Nanobody mutants against PhoU

The target is the phosphate-specific transport system accessory protein PhoU from Verrucomicrobiota.

Target sequence: MTEPVHILGNFGNALRDARNTVLRMASIAEQNLEYSVRGLLTRNTDLCNEAIAEEDEVNQLERLIDADSFEILIRFNPVAGDLREVIAGMKVANNIERISDEAQNIARRARKVLKHPEIPEALLIEPVYEKAVSLFRDAMKAYAEGNTELAMSLYERDRDLDEAHSDVIRELSKGMDKESGRVKQMLHLIFMVRSLERVGDHAVNIGEDAVFLADAEDIRHLGHKRAAKRRRKKGSDATPPKTDSDPAV

Starting nanobody, numbered sequentially rather than by an antibody scheme: EVQLVESGGGVVQPGGSLRLSCAASGFAVRRAILYWYRQAAGIERELIASINPMGNTNYVDSVKGRFTISRDNSENTMYLQMNSLRAEDTGLYYCTAAVAYEDSRGGLQLGEYWGQGTLVTVSS

Predicted complex (target, then binder):
């Protein structure tokens, strides 16, 4: 840390440090998600235990981001785009923690499955995981780069994940009908796939936070151009319609 | 179209060896759990060995140390090396595979496929 103490310089450094902490949180959450699924697929309980243990660090980083963000808000009183950046960072961190919590849930379920001989239905977890982690990676990339086009692509891809989730539930239900002695393992797999679907939901939320942040950057950058354009005529704009009602759960 | 074709069965003396092959088409063996089942006369079909995509193997106690399951991803083929064969190893041997795949509509499914079996006879 070599940056000197100027009020504006301290603010810029504080924003950058908060963003870097969010990205570090995401890296750990992604690793936890990978270890939880790889633990199942390689039948390696130690990977599952690692994913569970690393959740504490994710929780600590979220608390740090919250505390640092609150201090930024109090000390610097940011407005407009800078305020949006602080808010987006806190919201993104919260969604990352929820993804990591789902990874912990997956790891716990995986350990229970691993107490029994391998069943072929476990193969269905990997393609669902690949869709979920792809959403999460691209959500974080959209956040880090301000890429609204990438963020908007997440909605359709989350539908693909939802369909994969439904397909796997159907396949697991067929497996339960064939062999009642494996119902416990099938139920654990069902909960794991549901957790992966929730990872997708949280990744979409991160993408929405990235759009919120990118609009702030666009407003700062395009303020002159947008004022001229709005004086002529109004078309469909980027106003998000999502705040009409407290959200459907 | 998925196919599994066994070969390598035959008649062998006690203490002898055989190597069974299972050539797969329509899916990659590296992505599947691959199994060998055995069915002796008057006995239910028995899972005897498996290998998963990560290379984890499992064996029923009666064949541990004598049988080795393996795969060759470049030839898309699974093998069962059977050593120290005994009379009770006589039976019809099936290769099978389980694989997750996407159908033509993008729907995720679990496929389970069976070969027709190859006969192994261990006789003095």
């Amino acid at each position: 840390m070599t940056e000197p103490v100027h009020i504006l310089g301290n603010f810029g450094n504080a924003l950058r440090d908060a963003r870097n902490t969010v990205l570090r949180m995401a890296s750990i959450a992604e690793q936890n998600l990978e270890y939880s699924v790889r633990g199942l697929l390689t039948r390696n309980t130690d990977l599952c235990n690692e994913a569970i243990a690393e959740e504490d660090e994710v929780n600590q980083l979220e608390r740090l981001i919250d505390a640092d963000s609150f201090e930024i808000l109090i000390r610097f009183n940011p407005v407009a785009g800078d305020l949006r950046e602080v808010i987006a960072g806190m919201k993104v961190a919260n969604n990352i923690e929820r993804i990591s919590d789902e990874a912990q849930n997956i790891a716990r379920r995986a350990r229970k499955v691993l107490k029994h001989p391998e069943i072929p239905e476990a193969l269905l977890i990997e393609p669902v995981y690949e869709k979920a982690v792809s959403l999460f990676r691209d959500a974080m990339k959209a956040y880090a780069e301000g890429n609204t086009e990438l963020a908007m692509s997440l909605y359709e891809r989350d539908r693909d994940l939802d369909e994969a989730h439904s397909d796997v539930i159907r396949e697991l239900s067929k497996g339960m009908d064939k062999e009642s002695g494996r119902v416990k393992q099938m139920l654990h797999l069902i909960f794991m796939v549901r957790s992966l679907e929730r990872v997708g939901d949280h990744a979409v939320n991160i993408g929405e936070d990235a759009v919120f942040l990118a609009d702030a950057e666009d407003i700062r950058h395009l303020g002159h151009k947008r004022a001229a354009k709005r004086r002529r005529k109004k078309g469909s704009d980027a106003t998000p319609p999502k705040t009409d009602s407290d959200p459907a759960v | 179209e998925v196919q599994l074709v066994e070969s390598g069965g035959g008649v062998v003396q006690p203490g002898g060896s055989l190597r069974l092959s299972c050539a797969a088409s329509g899916f990659a063996v590296r992505r599947a759990i691959l199994y060998w089942y055995r069915q002796a006369a008057g006995i239910e079909r028995e899972l005897i060995a498996s290998i998963n995509p990560m290379g984890n193997t499992n064996y029923v106690d009666s064949v541990k140390g004598r049988f080795t399951i393996s795969r060759d991803n470049s030839e898309n083929t699974m093998y069962l090396q059977m050593n120290s064969l005994r009379a009770e190893d006589t039976g019809l041997y099936y290769c099978t595979a389980a694989v997750a795949y996407e159908d033509s509509r993008g729907g995720l499914q679990l496929g389970e496929y069976w070969g027709q079996g190859t006969l192994v006879t261990v006789s003095s």

All structures and binding outcomes here are computed predictions, and none has been measured.

The first mutant carries Ile33Thr in the binder's CDR1, where the isoleucine rests against target Glu118, Pro120 and Leu123. Incorporating Ile33Thr is predicted to reduce affinity sharply. The mutant cannot be placed on the target with confidence. Threonine is smaller and more polar, so it probably covers the proline and leucine poorly. The starting design remains the incumbent, the best design so far and the one on which each mutation is made.

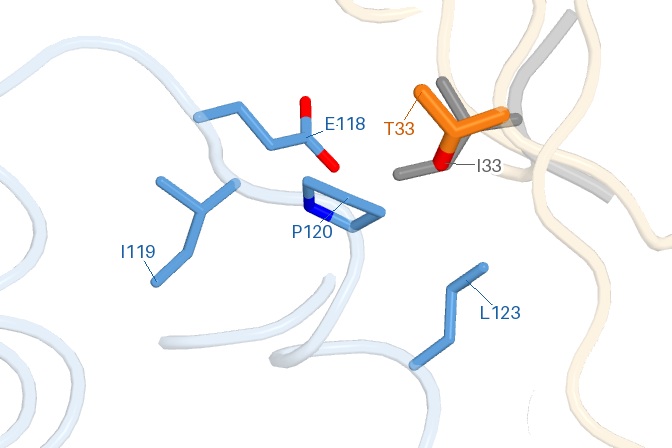
Ile33Thr beside target Glu118, Ile119, Pro120 and Leu123, with the old side chain in gray, the new one in orange and target residues in blue. Here and below, any dashes link polar atoms that lie close in one sampled model; the discussion ignores those that don't recur across predictions.

Arg31Val changes a CDR1 residue that only grazes target Leu123. Bearing this substitution, the binder is expected to bind much less strongly, and the incumbent stays. No reliable bound structure emerges. The arginine's slight contact does not explain so large a loss.

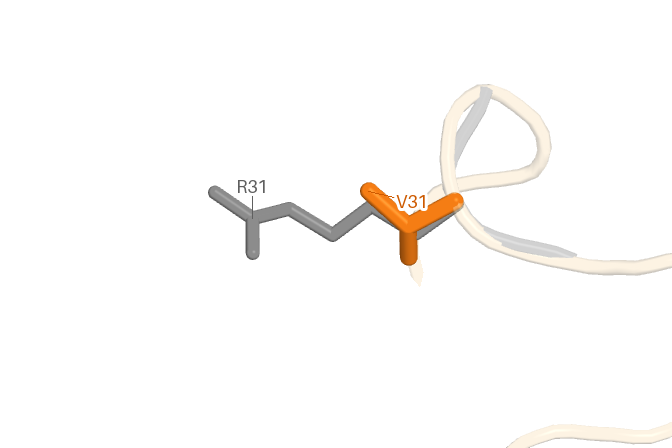
Arg31Val, with the mutant laid onto the incumbent's pose and no target residue near enough to draw.

Asn52Glu alters a CDR2 asparagine that lies against target Glu118 and hydrogen bonds to it. The prediction classes this mutant as affinity-reducing, and it is dropped. Glu52 touches target Arg43 but puts its negative charge near Glu118, a repulsion that likely contributes to the loss. Binder Ser50 and Asn58 pick up hydrogen bonds to Glu118, while binder Ile33 loses contact with that residue and binder Ala98 with target Pro120.

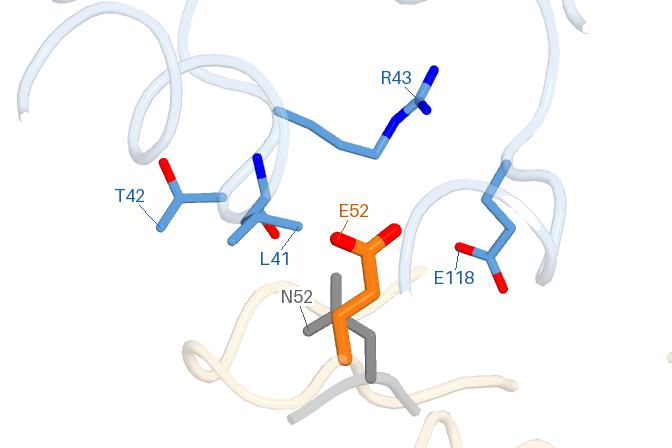
Asn52Glu with target Leu41, Thr42, Arg43 and Glu118.

Glu102Phe replaces a CDR3 glutamate that forms a salt bridge with target Lys131. Incorporating Glu102Phe is predicted to boost affinity. The phenyl ring lies against target Pro127 and Lys131. Covering the proline and the lysine's hydrocarbon stem is plausibly worth more than a charge pair that competes with water. This mutant becomes the incumbent.

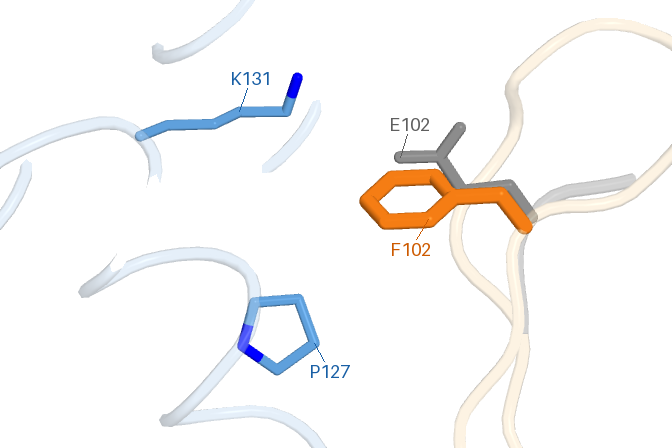
Glu102Phe with target Pro127 and Lys131.

Leu110Tyr changes a CDR3 leucine nestled among target Pro120, Glu121, Leu123 and Leu124. With this substitution, the binder is modelled as binding far less strongly. Its position on the target becomes uncertain, perhaps because a long, rigid ring cannot fit where the branched leucine sits. Leu110 stays.

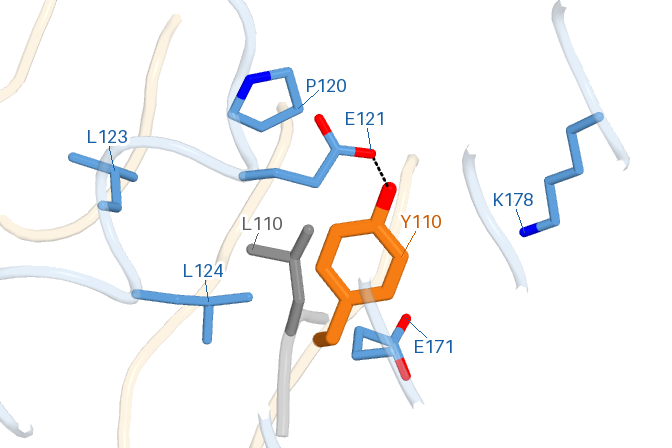
Leu110Tyr with target Pro120, Glu121, Leu123, Leu124, Edge residues Glu171 and Lys178.

Asn56Arg lies in CDR2, where the incumbent's asparagine hydrogen bonds to the backbone of target Thr42. The mutant is classed as roughly affinity-neutral in the prediction and is not carried forward. Arg56 trades the hydrogen bond for contact with target Arg43, bringing like charges together. The added packing may about offset those costs.

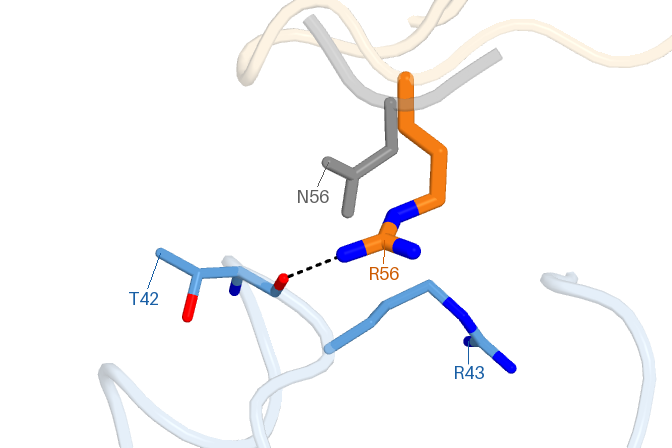
Asn56Arg with target Thr42 and Arg43.

Phe102Tyr adds a hydroxyl to the CDR3 ring that covers target Pro127 and Lys131. Incorporating it is expected to reduce affinity, so Phe102 is retained. Tyrosine touches the same residues, and the contacts alone do not account for the difference. One possibility is that the hydroxyl gives up some water without gaining a partner.

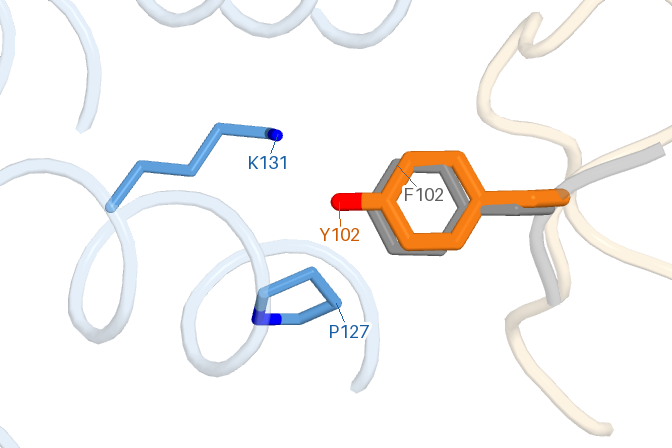
Phe102Tyr with target Pro127 and Lys131.

Phe102Trp puts a larger ring system in place of the same phenylalanine over target Pro127 and Lys131. Bearing tryptophan, the binder has about the same predicted binding strength. Trp102 keeps those contacts and reaches target Ala164, while binder Leu110 gains contact with target Glu171. The site seems to have room for a bigger aromatic group without rewarding it, and the incumbent is unchanged.

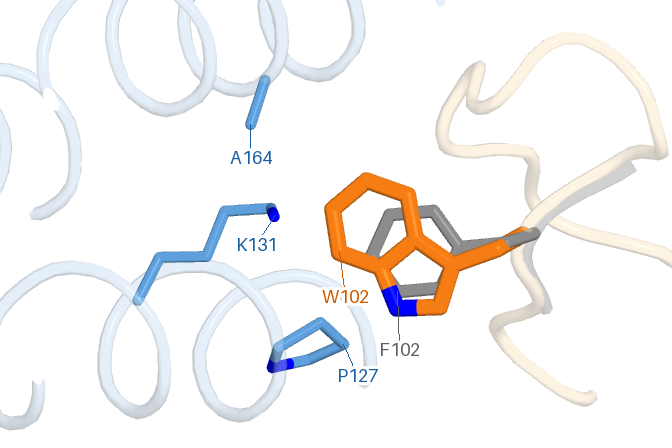
Phe102Trp with target Pro127, Lys131 and Ala164.

Phe102Val exchanges the ring on target Pro127 and Lys131 for a short, branched side chain. The computed classification is strongly affinity-reducing, and the mutant is set aside. It yields no trustworthy model of the complex. Being nonpolar is apparently not enough here, and valine probably lacks the reach of glutamate and the aromatic residues.

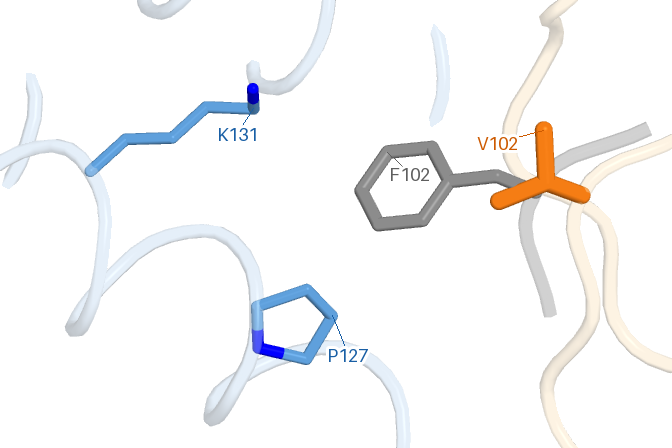
Phe102Val with target Pro127 and Lys131.

Leu110Phe returns to the CDR3 leucine that meets target Pro120, Glu121, Leu123 and Leu124. Incorporating Leu110Phe is predicted to reduce affinity greatly, so the leucine is kept. The binder again has no dependable placement. Since phenylalanine fares as tyrosine does, the ring's size or shape is a likelier obstacle than the hydroxyl.

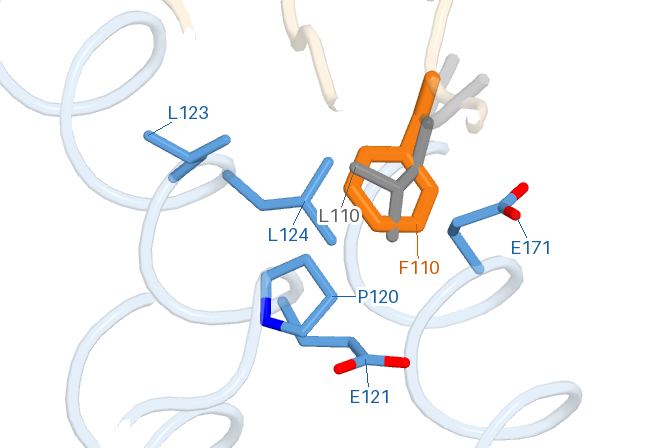
Leu110Phe with target Pro120, Glu121, Leu123, Leu124 and Glu171.

Ala98Val enlarges a CDR3 residue that sits against target Pro120. Carrying valine, the binder is expected to bind much more weakly, and Ala98 stays. The prediction does not settle on a bound arrangement. The alanine probably occupies a tight space, where extra methyl groups would push the proline away or disturb the binder's own loop.

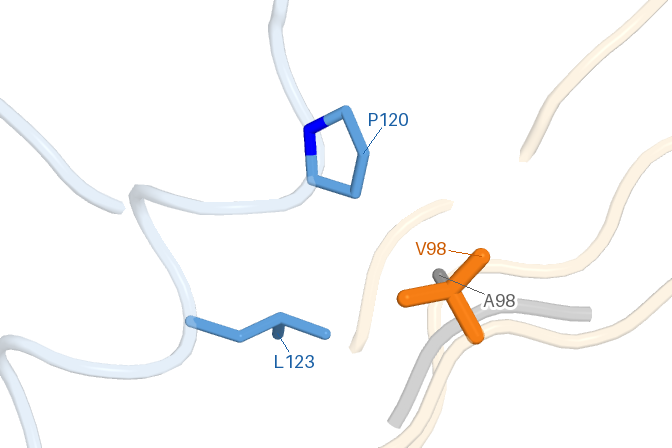
Ala98Val with target Pro120 and Leu123.

Asn56Trp replaces the CDR2 asparagine that hydrogen bonds to the backbone of target Thr42. This mutant is predicted to be strongly affinity-reducing and is discarded. No convincing complex is found. Loss of the hydrogen bond is unlikely to be the whole cause, because arginine also gives it up and is tolerated. The rigid indole may be harder to accommodate than a flexible chain.

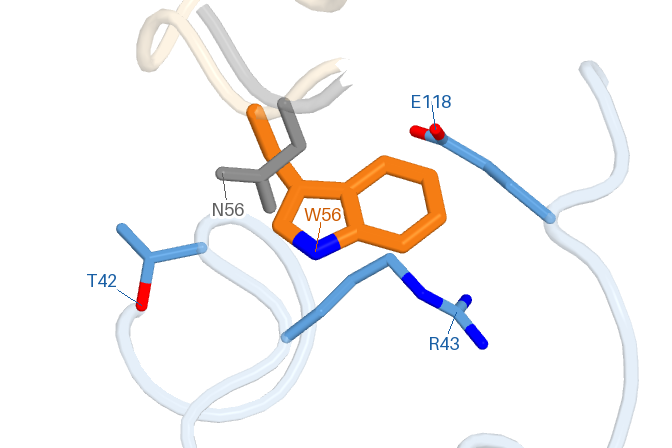
Asn56Trp with target Thr42, Arg43 and Glu118.

Ile33Trp puts tryptophan at the CDR1 position that contacts target Glu118, Pro120 and Leu123. Incorporating it lowers predicted affinity by a wide margin, and Ile33 is kept. The binder adopts a different pose, with Trp33 against target Leu73 and Leu83. The ring presumably does not fit the original site. Taken with threonine, this suggests a need for a medium-sized nonpolar side chain.

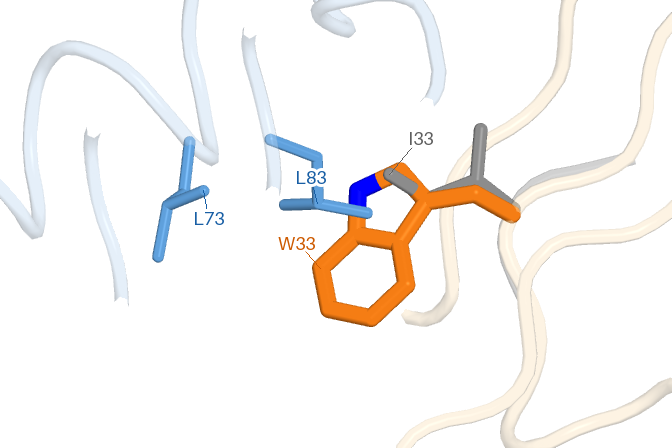
Ile33Trp with target Leu73 and Leu83, the incumbent laid onto the mutant's pose.

Gln109Arg changes a CDR3 glutamine that only brushes target Leu124, Arg170, Glu171 and Lys174. Bearing this substitution, the binder is predicted to bind more strongly. Arg109 forms a salt bridge with target Asp167 and lies against Glu171, though it also approaches the positive Arg170. Reaching the acidic residues seems to outweigh that repulsion. The mutant, carrying Phe102 and Arg109, becomes the incumbent.

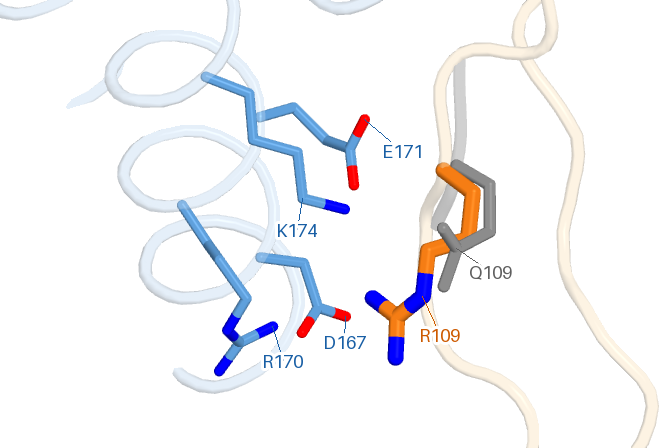
Gln109Arg with target Asp167, Arg170, Glu171 and Lys174.

Met54Tyr replaces a CDR2 methionine resting on target Leu41 and Thr42. The computed classification is affinity-enhancing. Tyr54 preserves that packing and adds a hydrogen bond to target Glu126. The ring likely does the methionine's job while the hydroxyl finds a partner, which it lacks at binder position 102. The mutation joins Glu102Phe and Gln109Arg in the new incumbent.

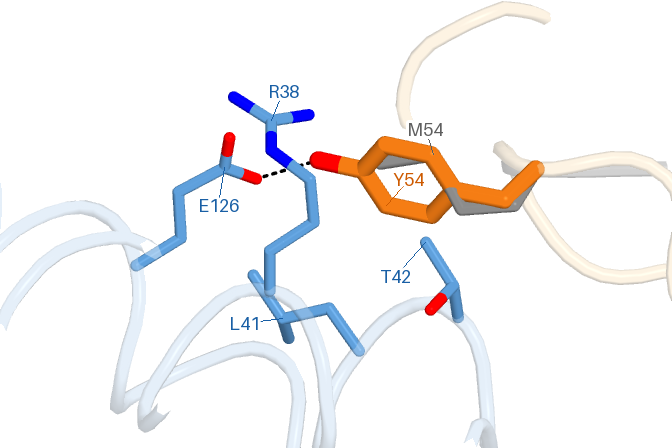
Met54Tyr with target Arg38, Leu41, Thr42 and Glu126.

Leu108His alters a CDR3 leucine that touches target Leu124, Pro127, Asp167 and Val168, and whose backbone hydrogen bonds to Asp167. Incorporating Leu108His is expected to reduce affinity severely, so the incumbent stands. His108 touches target Pro127, Ala164 and Val168 but no longer engages Leu124 or Asp167. Binder Ala100 also parts from target Leu124, and binder Phe102 from target Pro127 and Lys131. A flat, polar ring probably sits poorly on this largely nonpolar patch and unseats the surrounding loop.

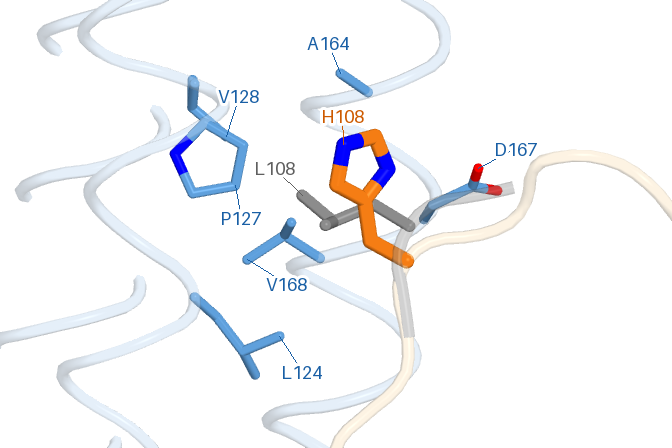
Leu108His with target Leu124, Pro127, Val128, Ala164, Asp167 and Val168.

The best design overall combines Met54Tyr, Glu102Phe and Gln109Arg. It is predicted to bind far better than the starting nanobody, and its interface is modelled with confidence.

Final sequence: EVQLVESGGGVVQPGGSLRLSCAASGFAVRRAILYWYRQAAGIERELIASINPYGNTNYVDSVKGRFTISRDNSENTMYLQMNSLRAEDTGLYYCTAAVAYFDSRGGLRLGEYWGQGTLVTVSS

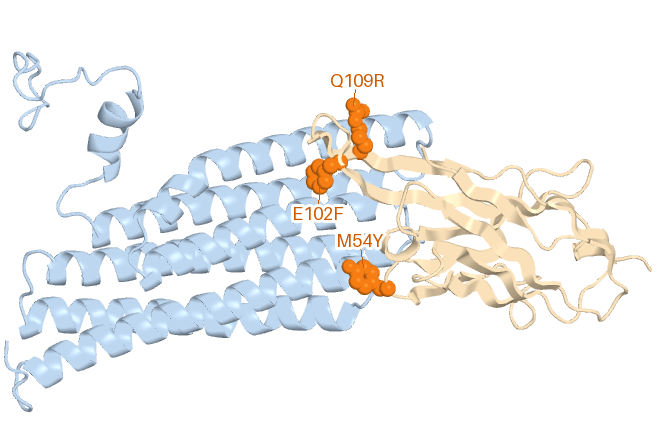
The whole final complex, with the target in pale blue, the binder in pale orange and the side chains that differ from the start as orange spheres.

The predictions favor a binder that closely fits the nonpolar surface formed by target Pro120, Leu123, Leu124 and Pro127. Binder Ile33, Leu108 and Leu110 cover it with medium-sized aliphatic side chains, and position 98 does better with alanine than with valine. Binder Pro53 and Ala100 also lie on this surface but are untested. At binder position 102, phenylalanine or tryptophan is preferred for spanning target Pro127 and Lys131.

Around that core, the predictions favor polar groups that have partners. Binder Asn52 hydrogen bonds to target Glu118 and the Leu41 backbone, binder Tyr54 to target Glu126, and binder Asn56 to the target's Thr42 backbone. Arginine suits binder position 109, near target Asp167 and Glu171, although the final model retains only its packing against Glu171, so the salt bridge is uncertain. Binder Arg31 is worth keeping, for reasons the contacts do not reveal.

The changes to avoid in the binder, going by these predictions, are aromatic rings at 110, tryptophan at 33 or 56, extra bulk at 98, polar replacements at 33 or 108, valine or tyrosine at 102, and a negative charge at 52 beside target Glu118.